# Side-chain substitutions in a minibinder against ribulose phosphate epimerase

The target is ribulose phosphate epimerase from Candidatus Taylorbacteria.

Target sequence: MVTIVPAIIPKSFDDLKEKVGLIYTSVDLVQVDMCDGKFVSNKSWPFVEDHGEFRDLVKEKSGLPHWEEIEYEIHLMTDTPSDEVADWVRAGAGGVIVHIETGSDALEDIIEEWGHTVQIGIAFKPQTPISKLTPFLEKVKMIQIMGNDRIGMQGQKLDSIVYEKIRELRLMAPEHTIAVDIGVNEETAPLLVKAGADKLIIGSAIMDKDMPGEAIKKFQKLTE

Starting binder sequence: MSEKRDQIRALQAQIEALREEKRELRKELKSSGGDNPEAKAELREVREELFEVQEEAREIAKEE

The two are predicted to dock like this:
């Protein structure tokens, strides 16, 4: 069974609330992208347009939108992911995804501190050799392949090498959850599943539609 | 054999049980159209307990 996961790059807390409000009844899981303007050139909330909302989340004075109904995965595209993991766990994230490209030492420290308590996923760009994942495969259950090296941006096309990376990863890690983010649309989704993907992280092809809930149903049908 | 490893494993089992309970409560809440104050109250209790167990496991893991 393939899981369709909407992806949101929030411009503000109100933007996050609005976008989650469009899809929370259609899915059990949402992935939210954190862009610090350093690891990637884009900046997302809470690095911009935060008016105390993130601190309220971290202090448990409020909750993520619709947290009673859905689970949150936080995709950290940041230079200092160690600083953000603690805050997001306290804010109620069920899982955190960290890039291998931030450094093996940082990833090892995060897994050692948090890997027993929350789900830690590893993301990597297509240009990054899969061999860099080997030391971590026994320590995490989920690997996210980015569809293009230009991460933190919407509307990027899927690099065709991703299909090969999925197949290679499935041989290396037959029981891991393989997720793909960037370049997922109605044409690529069935092909990604055939190659071995378990989760499809879908941004604009869901969130830019007039009816995002219907877009989700369409992807669910296409990938059955 | 580390006593620390056994403590973490026990806490992980608790975390997994709480995650399963959370999943079941969310299914119940969604099937009722979101109008289920009992399920919401139980979800808040599960959230608080999950945080406590996660913090305990984190503190033990940090003793390195």
């Amino acid at each position: 069974m393939v899981t369709i996961v909407p992806a949101i790059i929030p411009k503000s807390f109100d933007d996050l609330k609005e976008k989650v409000g469009l899809i929370y009844t259609s899915v059990d899981l949402v992935q939210v992208d954190m862009c610090d303007g350093k690891f990637v050139s884009n900046k997302s909330w809470p690095f911009v347009e935060d008016h105390g909302e993130f601190r309220d989340l971290v202090k448990e004075k409020s909750g993520l939108p619709h947290w009673e109904e859905i689970e949150y995965e936080i995709h950290l595209m940041t230079d200092t992911p160690s600083d953000e993991v603690a805050d997001w766990v306290r804010a109620g994230a069920g899982g955190v995804i960290v890039h291998i490209e931030t450094g093996s030492d940082a990833l090892e420290d995060i897994i050692e501190e948090w890997g027993h308590t929350v789900q830690i996923g590893i993301a990597f760009k297509p240009q990054t050799p899969i061999s860099k994942l080997t030391p971590f495969l026994e320590k995490v259950k989920m690997i996210q392949i980015m569809g293009n090296d230009r991460i933190g941006m919407q509307g990027q096309k899927l690099d065709s090498i991703v299909y090969e990376k999925i197949r290679e990863l499935r041989l290396m890690a037959p029981e891991h959850t393989i997720a793909v983010d960037i370049g997922v649309n109605e044409e690529t989704a069935p092909l990604l599943v055939k190659a071995g993907a378990d989760k499809l992280i879908i941004g604009s092809a869901i969130m830019d539609k007039d009816m995002p809930g219907e877009a989700i149903k369409k992807f669910q049908k296409l990938t059955e | 054999m580390s006593e620390k490893r056994d403590q973490i494993r026990a806490l992980q089992a608790q975390i997994e049980a709480l995650r399963e309970e959370k999943r079941e409560l969310r299914k119940e809440l969604k099937s009722s159209g979101g109008d289920n104050p009992e399920a919401k109250a139980e979800l808040r209790e599960v959230r608080e307990e999950l945080f406590e167990v996660q913090e305990e496991a984190r503190e033990i893991a940090k003793e390195e």

All structures and effects on binding described here come from a computational model, not from measurement.

## Design 1: R58L+A61F

In the starting binder, the first reference, Arg58 on helix 2 lies against target Trp114 and forms a salt bridge with target Glu113, but sits near the like charge of target Arg90. Binder Ala61 grazes target Glu112, Glu113 and His116.

The variant scores about level with the reference and is not kept. Leu58 meets target Trp114 and Thr117, while Phe61 covers target Glu112 and Glu113. Added packing and relief of repulsion may offset the lost salt bridge.

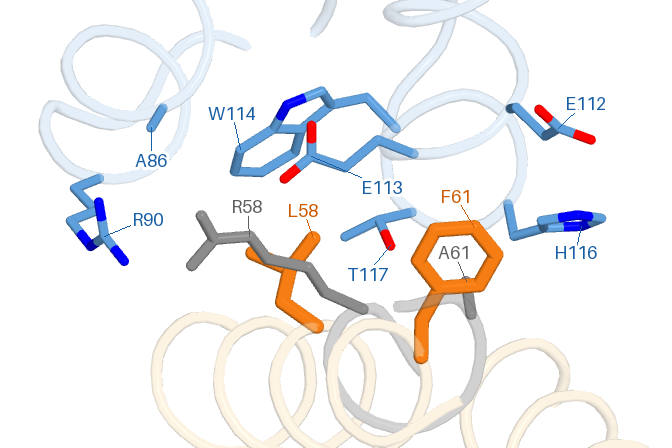
R58L+A61F near target Arg90, Glu113 and Trp114, with old side chains gray, new ones orange and target residues blue. Dashes in these pictures mark polar contacts in a single prediction; the text counts only contacts that most of the models share.

## Design 2: R5Q+K40R

Neither binder Arg5, on helix 1, nor Lys40, on helix 2, has a steady contact with the target.

The pair is computed to be favorable, and this design becomes the reference. Gln5 stays out of contact, and binder Gln12 loses a hydrogen bond to the backbone of target His116. Arg40, however, rests on target Glu68 and forms salt bridges with it and Glu69. Its long reach and broad guanidinium group plausibly suit this acidic patch, although Gln5 may also contribute.

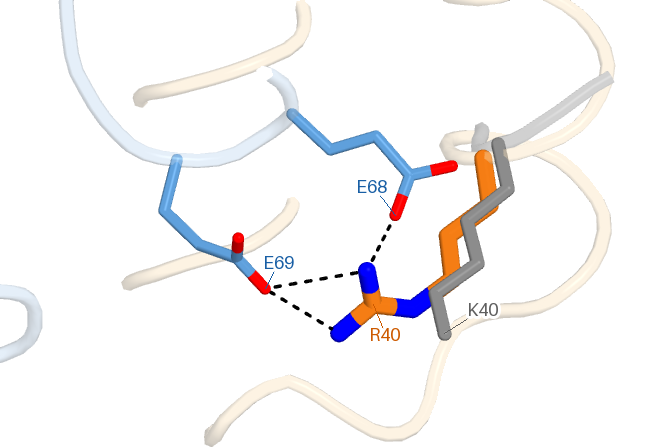
K40R beside target Glu68 and Glu69.

## Design 3: R26N+R40D

Binder Arg26, on helix 1, lies along target residues Glu68 to Glu71, hydrogen-bonds to the backbone of Trp67 and Ile70, and pairs with the charge of Glu71. Binder Arg40 bridges to target Glu68 and Glu69.

By the model, this design is far less likely to bind, and it cannot be placed with confidence. Asparagine is probably too short to replace Arg26, and aspartate would bring negative charge to an acidic surface. Either could explain the drop.

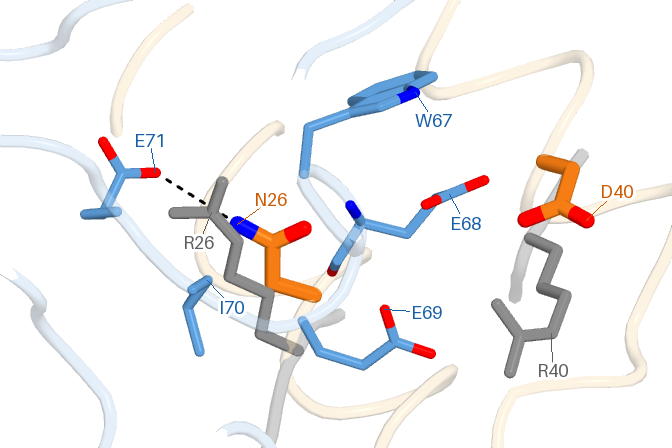
R26N+R40D with target Trp67 through Glu71.

## Design 4: E16D+L29R

On helix 1 of the binder, Glu16 only brushes target Gln119, while Leu29 rests against target Glu68 and Glu69.

The result is a poorer predicted binder. Asp16 has no steady contact. Arg29 stays against target Glu68 and gains a salt bridge to Glu69, but binder Arg40 loses its own bridge to that glutamate. The arginines may compete for one partner, and the return of binder Gln12's backbone hydrogen bond to target His116 does not rescue the design.

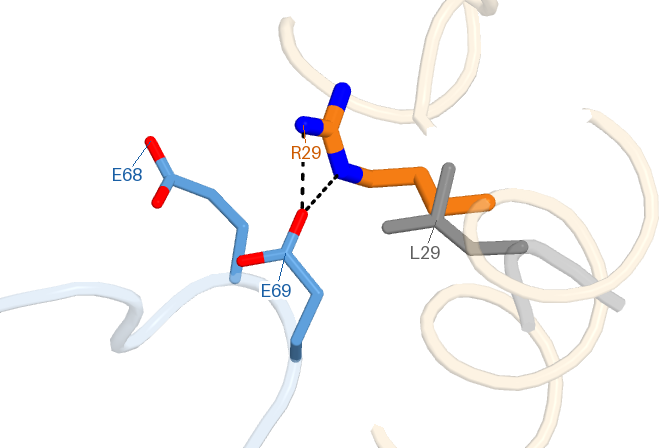
L29R beside target Glu68 and Glu69.

## Design 5: R26Y+F51D

Binder Arg26 engages target Glu71 and the backbone leading up to it, and Phe51, on helix 2, leans on target Glu60.

This design scores far below the reference, with no reliable bound arrangement. Tyrosine lacks arginine's charge and its array of hydrogen-bond donors, while Asp51 would put a carboxylate near target Glu60. Both are plausible liabilities.

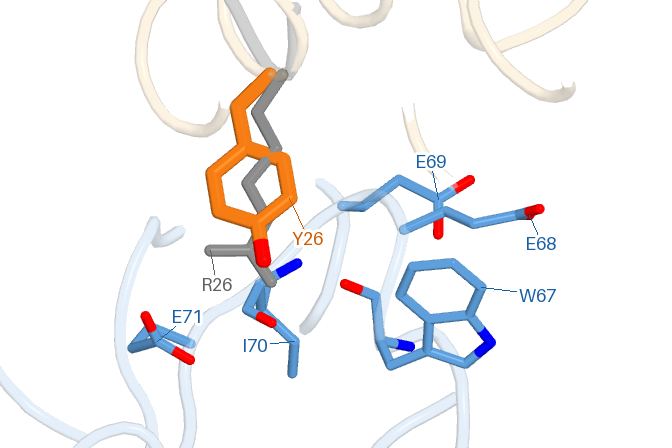
R26Y laid onto the earlier design's pose, with target Trp67 through Glu71.

## Design 6: L43A+R47Q

Binder Leu43 and Arg47, a turn apart on helix 2, both lie against target Trp67. Leu43 also touches target Glu68, and Arg47 hydrogen-bonds to the backbone of target Ser62.

The substitutions are computed to be unfavorable. Both smaller residues still reach target Trp67, but their other contacts disappear. Binder Leu29 also loses its packing on target Glu69, and binder Arg40 its packing on target Glu68, suggesting a looser fit across the patch.

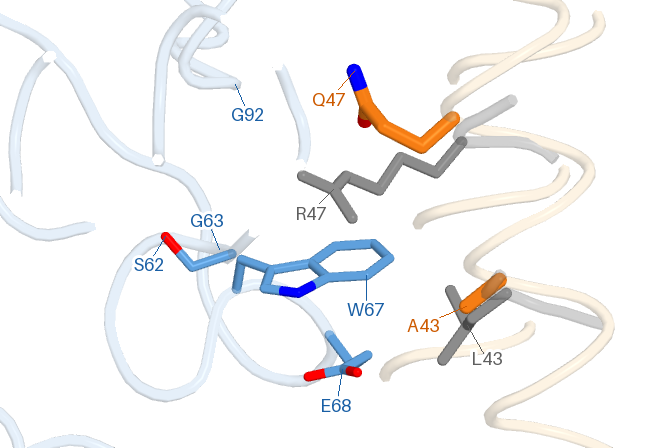
L43A+R47Q near target Ser62, Trp67 and Glu68.

## Design 7: I8L+R58L

Binder Ile8, on helix 1, touches target His116. Binder Arg58 lies against target Glu113 and Trp114, forming a salt bridge with the glutamate.

The design scores above the reference and replaces it. Leu8 and Leu58 preserve the packing, and binder Lys62 takes over the bridge to target Glu113. A nonpolar side chain may suit the tryptophan while a neighbor supplies the charge. Since R58L gave no net gain alongside A61F, its effect may depend on context, or Leu8 may supply the benefit.

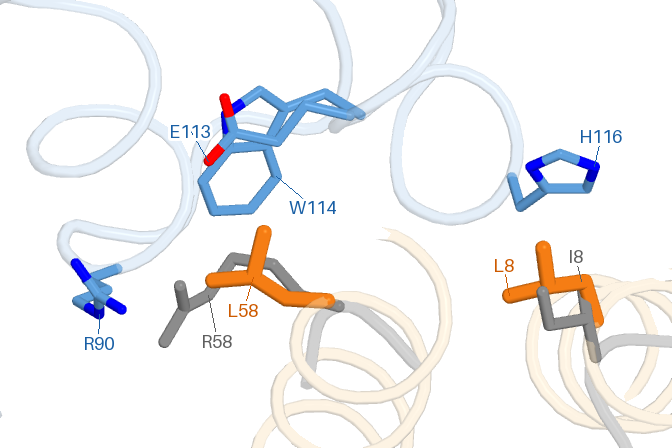
I8L+R58L with target Arg90, Glu113, Trp114 and His116.

## Design 8: Q12M+L58I

Binder Gln12, on helix 1, rests on target His116, and binder Leu58 spans target Glu113 and Trp114.

The model rates this variant less likely to bind. Met12 keeps the histidine contact, but Ile58 reaches only Trp114. Binder Lys62 loses its bridge to target Glu113 and sits near the like charge of target Arg90, against which binder Glu55 now packs. Isoleucine branches closer to the backbone than leucine and may fit less well here.

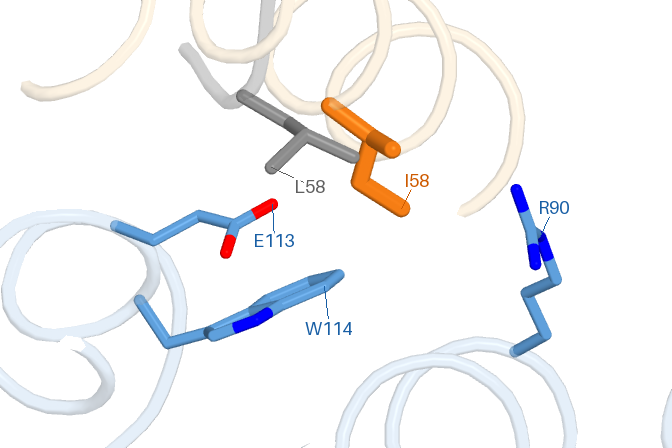
L58I near target Arg90, Glu113 and Trp114.

## Design 9: L29F+K30R

Binder Leu29 lies against target Glu68 and Glu69. Its neighbor Lys30 also touches Glu69, bridges to target Asp28 and hydrogen-bonds to the backbone of target Val27 and Glu69.

This is a much poorer predicted binder. Both new residues retain those contacts, Arg30 adds a backbone hydrogen bond to target Tyr24, and binder Arg47 gains a bridge to target Glu60. Yet binder Arg40 and Arg44 lose bridges to target Glu69 and Glu68, respectively, and binder Arg26 no longer packs against target Ile70. Extra bulk may displace these neighbors, though the contacts hardly explain so large a drop.

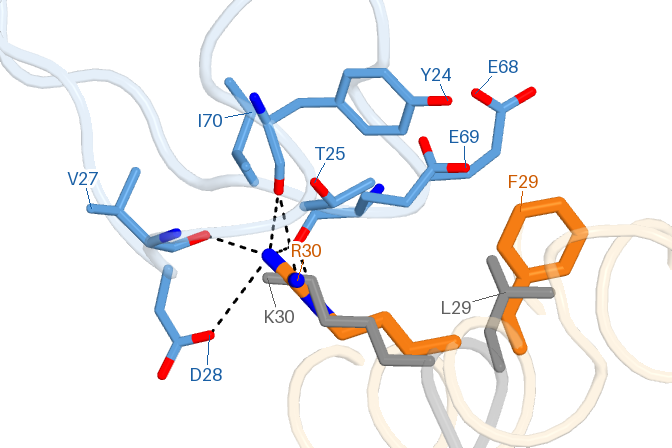
L29F+K30R near target Tyr24, Asp28, Glu68 and Glu69.

## Design 10: F51Y+K62F

On the binder's helix 2, Phe51 touches target Glu60, and Lys62 forms a salt bridge with target Glu113.

The variant scores below the reference. Tyr51 adds contact with target Arg90, and Phe62 lies on target Glu113 and Trp114. The salt bridge is gone, however, as is binder Leu58's contact with Glu113. The added aromatic packing may not repay those losses.

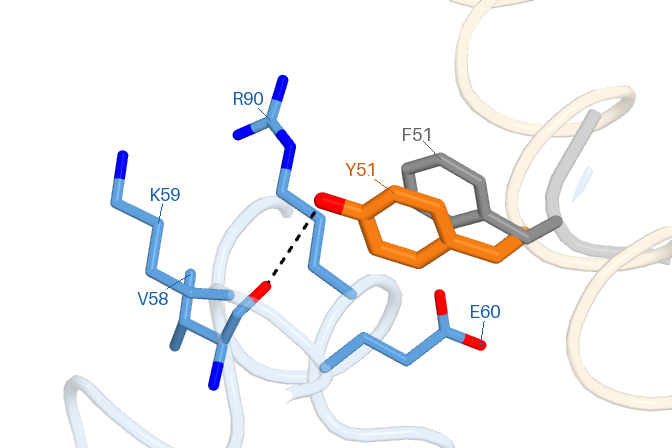
F51Y near target Glu60 and Arg90.

## Design 11: R40K+L43P

Binder Arg40 pairs with target Glu68 and Glu69, while binder Leu43 fits against target Trp67 and Glu68.

These substitutions are computed to be strongly unfavorable, although binder Arg47 gains a bridge to target Glu60. Lys40 scarcely reaches its glutamates, much as in the starting binder, and Pro43 touches only Trp67. Proline lacks a backbone amide hydrogen and probably strains helix 2 as well.

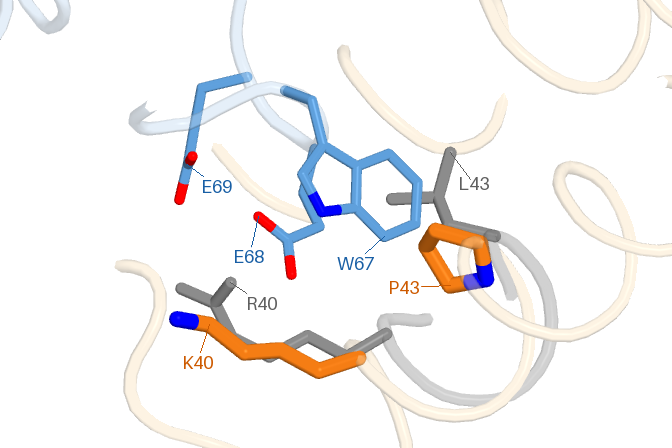
R40K+L43P with target Trp67, Glu68 and Glu69.

## Design 12: R19K+R26Y

Binder Arg19, on helix 1, donates a hydrogen bond to the backbone of target Thr117. Binder Arg26 holds the target segment from Trp67 to Glu71.

Binding is far less likely by the model, which finds no dependable placement. Every design replacing Arg26 has behaved this way, pointing to it as an anchor, although each also carried another substitution.

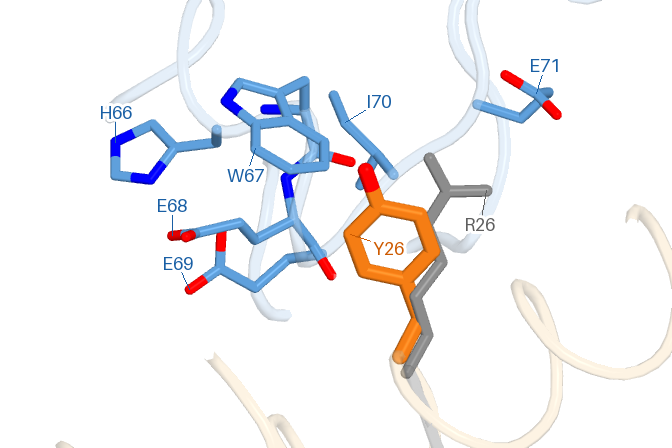
R26Y laid onto the earlier design's pose, beside target His66 through Glu71.

## Design 13: R9N+L50I

Binder Arg9, on helix 1, and Leu50, on helix 2, make no steady target contact.

This design is a better predicted binder and becomes the reference. Asn9 just grazes target His116, and Ile50 remains out of contact. Elsewhere, binder Gln5 gains a hydrogen bond to His116, binder Arg47 moves its backbone hydrogen bond from target Ser62 to Lys61 and packs there, and binder Phe51 leaves target Glu60. The benefit may be indirect, since the new residues' own contacts do not explain it.

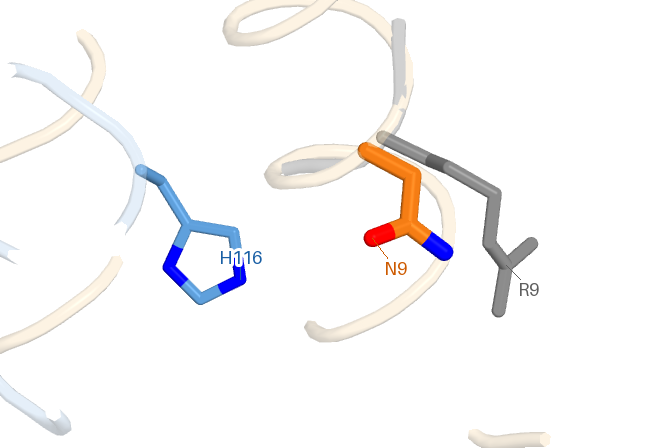
R9N beside target His116.

## Design 14: R19M+L43A

Binder Arg19 hydrogen-bonds to the backbone of target Thr117, and binder Leu43 contacts target Trp67 and Glu68.

The variant scores well below the reference. Met19 cannot donate that bond and only skims target Glu71. Ala43 keeps Trp67 alone, and packing by binder Leu29 and Arg40 recedes as in design 6. Binder Arg47 loses its bond to target Lys61, and binder Glu48 approaches the like charge of target Glu60. Both substitutions probably contribute.

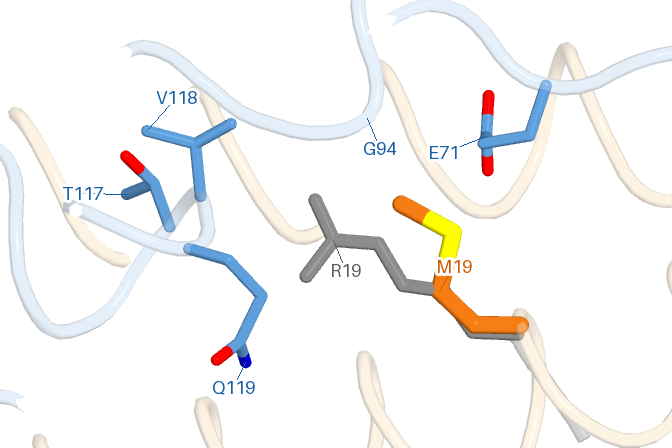
R19M near target Glu71, Thr117 and Gln119.

## Design 15: K22L+A57T

Binder Lys22, on helix 1, forms a salt bridge with target Glu71, while Ala57, on helix 2, lightly touches target Thr117.

The computed effect is about neutral, so the reference stands. Leu22 has no steady contact, and Thr57 meets target His116. Binder Arg19 leaves target Thr117 to bridge to Glu71 and hydrogen-bond to the backbone of target Ala93, which may compensate for the missing lysine.

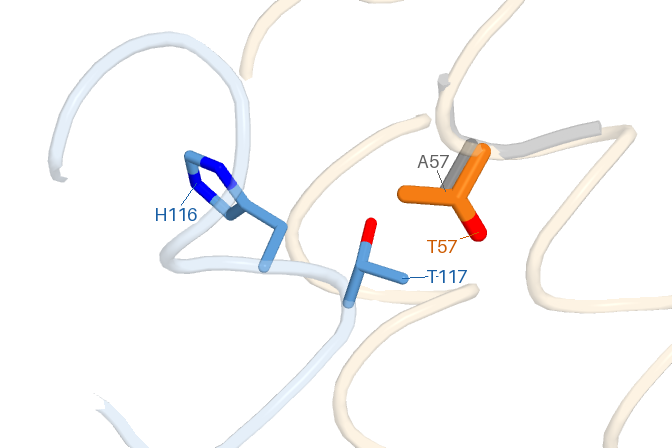
A57T beside target His116 and Thr117.

## The final design and what the target favors

Design 13 is the best overall, carrying R5Q+I8L+R9N+K40R+L50I+R58L. It is a far better predicted binder than the start, and its interface is modelled with confidence.

Final binder sequence: MSEKQDQLNALQAQIEALREEKRELRKELKSSGGDNPEARAELREVREEIFEVQEEALEIAKEE

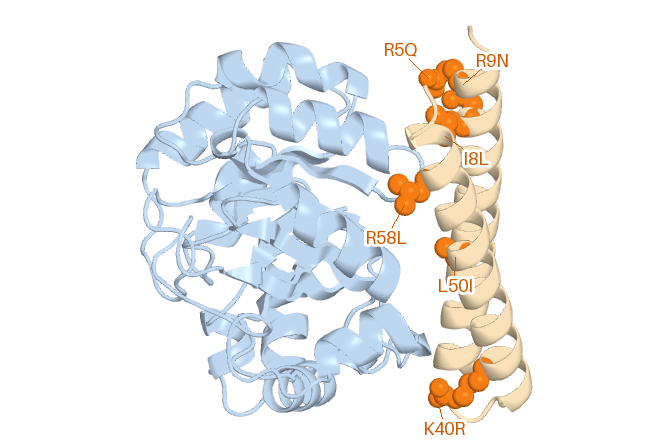
The final complex, with the target pale blue, the binder pale orange and side chains that differ from the start as orange spheres.

Because substitutions came in pairs, preferences at single positions are inferences. Around the target's acidic stretch from Glu68 to Glu71, the predictions favor arginine at binder positions 26 and 40, with Lys30 reaching target Asp28. They favor leucine at binder positions 29 and 43 for packing, and Arg47 beside target Trp67. Near target Trp114, His116 and Thr117, they favor binder Leu58 and Leu8, with Gln5 and Arg19 as hydrogen-bonding partners. Binder Lys22 appears replaceable when another residue can pair with target Glu71.

The predictions disfavor replacing Arg26, placing aspartate opposite target glutamates, crowding binder positions 29 and 30, and putting alanine or proline at 43. Isoleucine at 58 and phenylalanine at 62 also occur only in poorer predicted binders. Throughout, a new contact is best judged together with what the neighboring residues lose.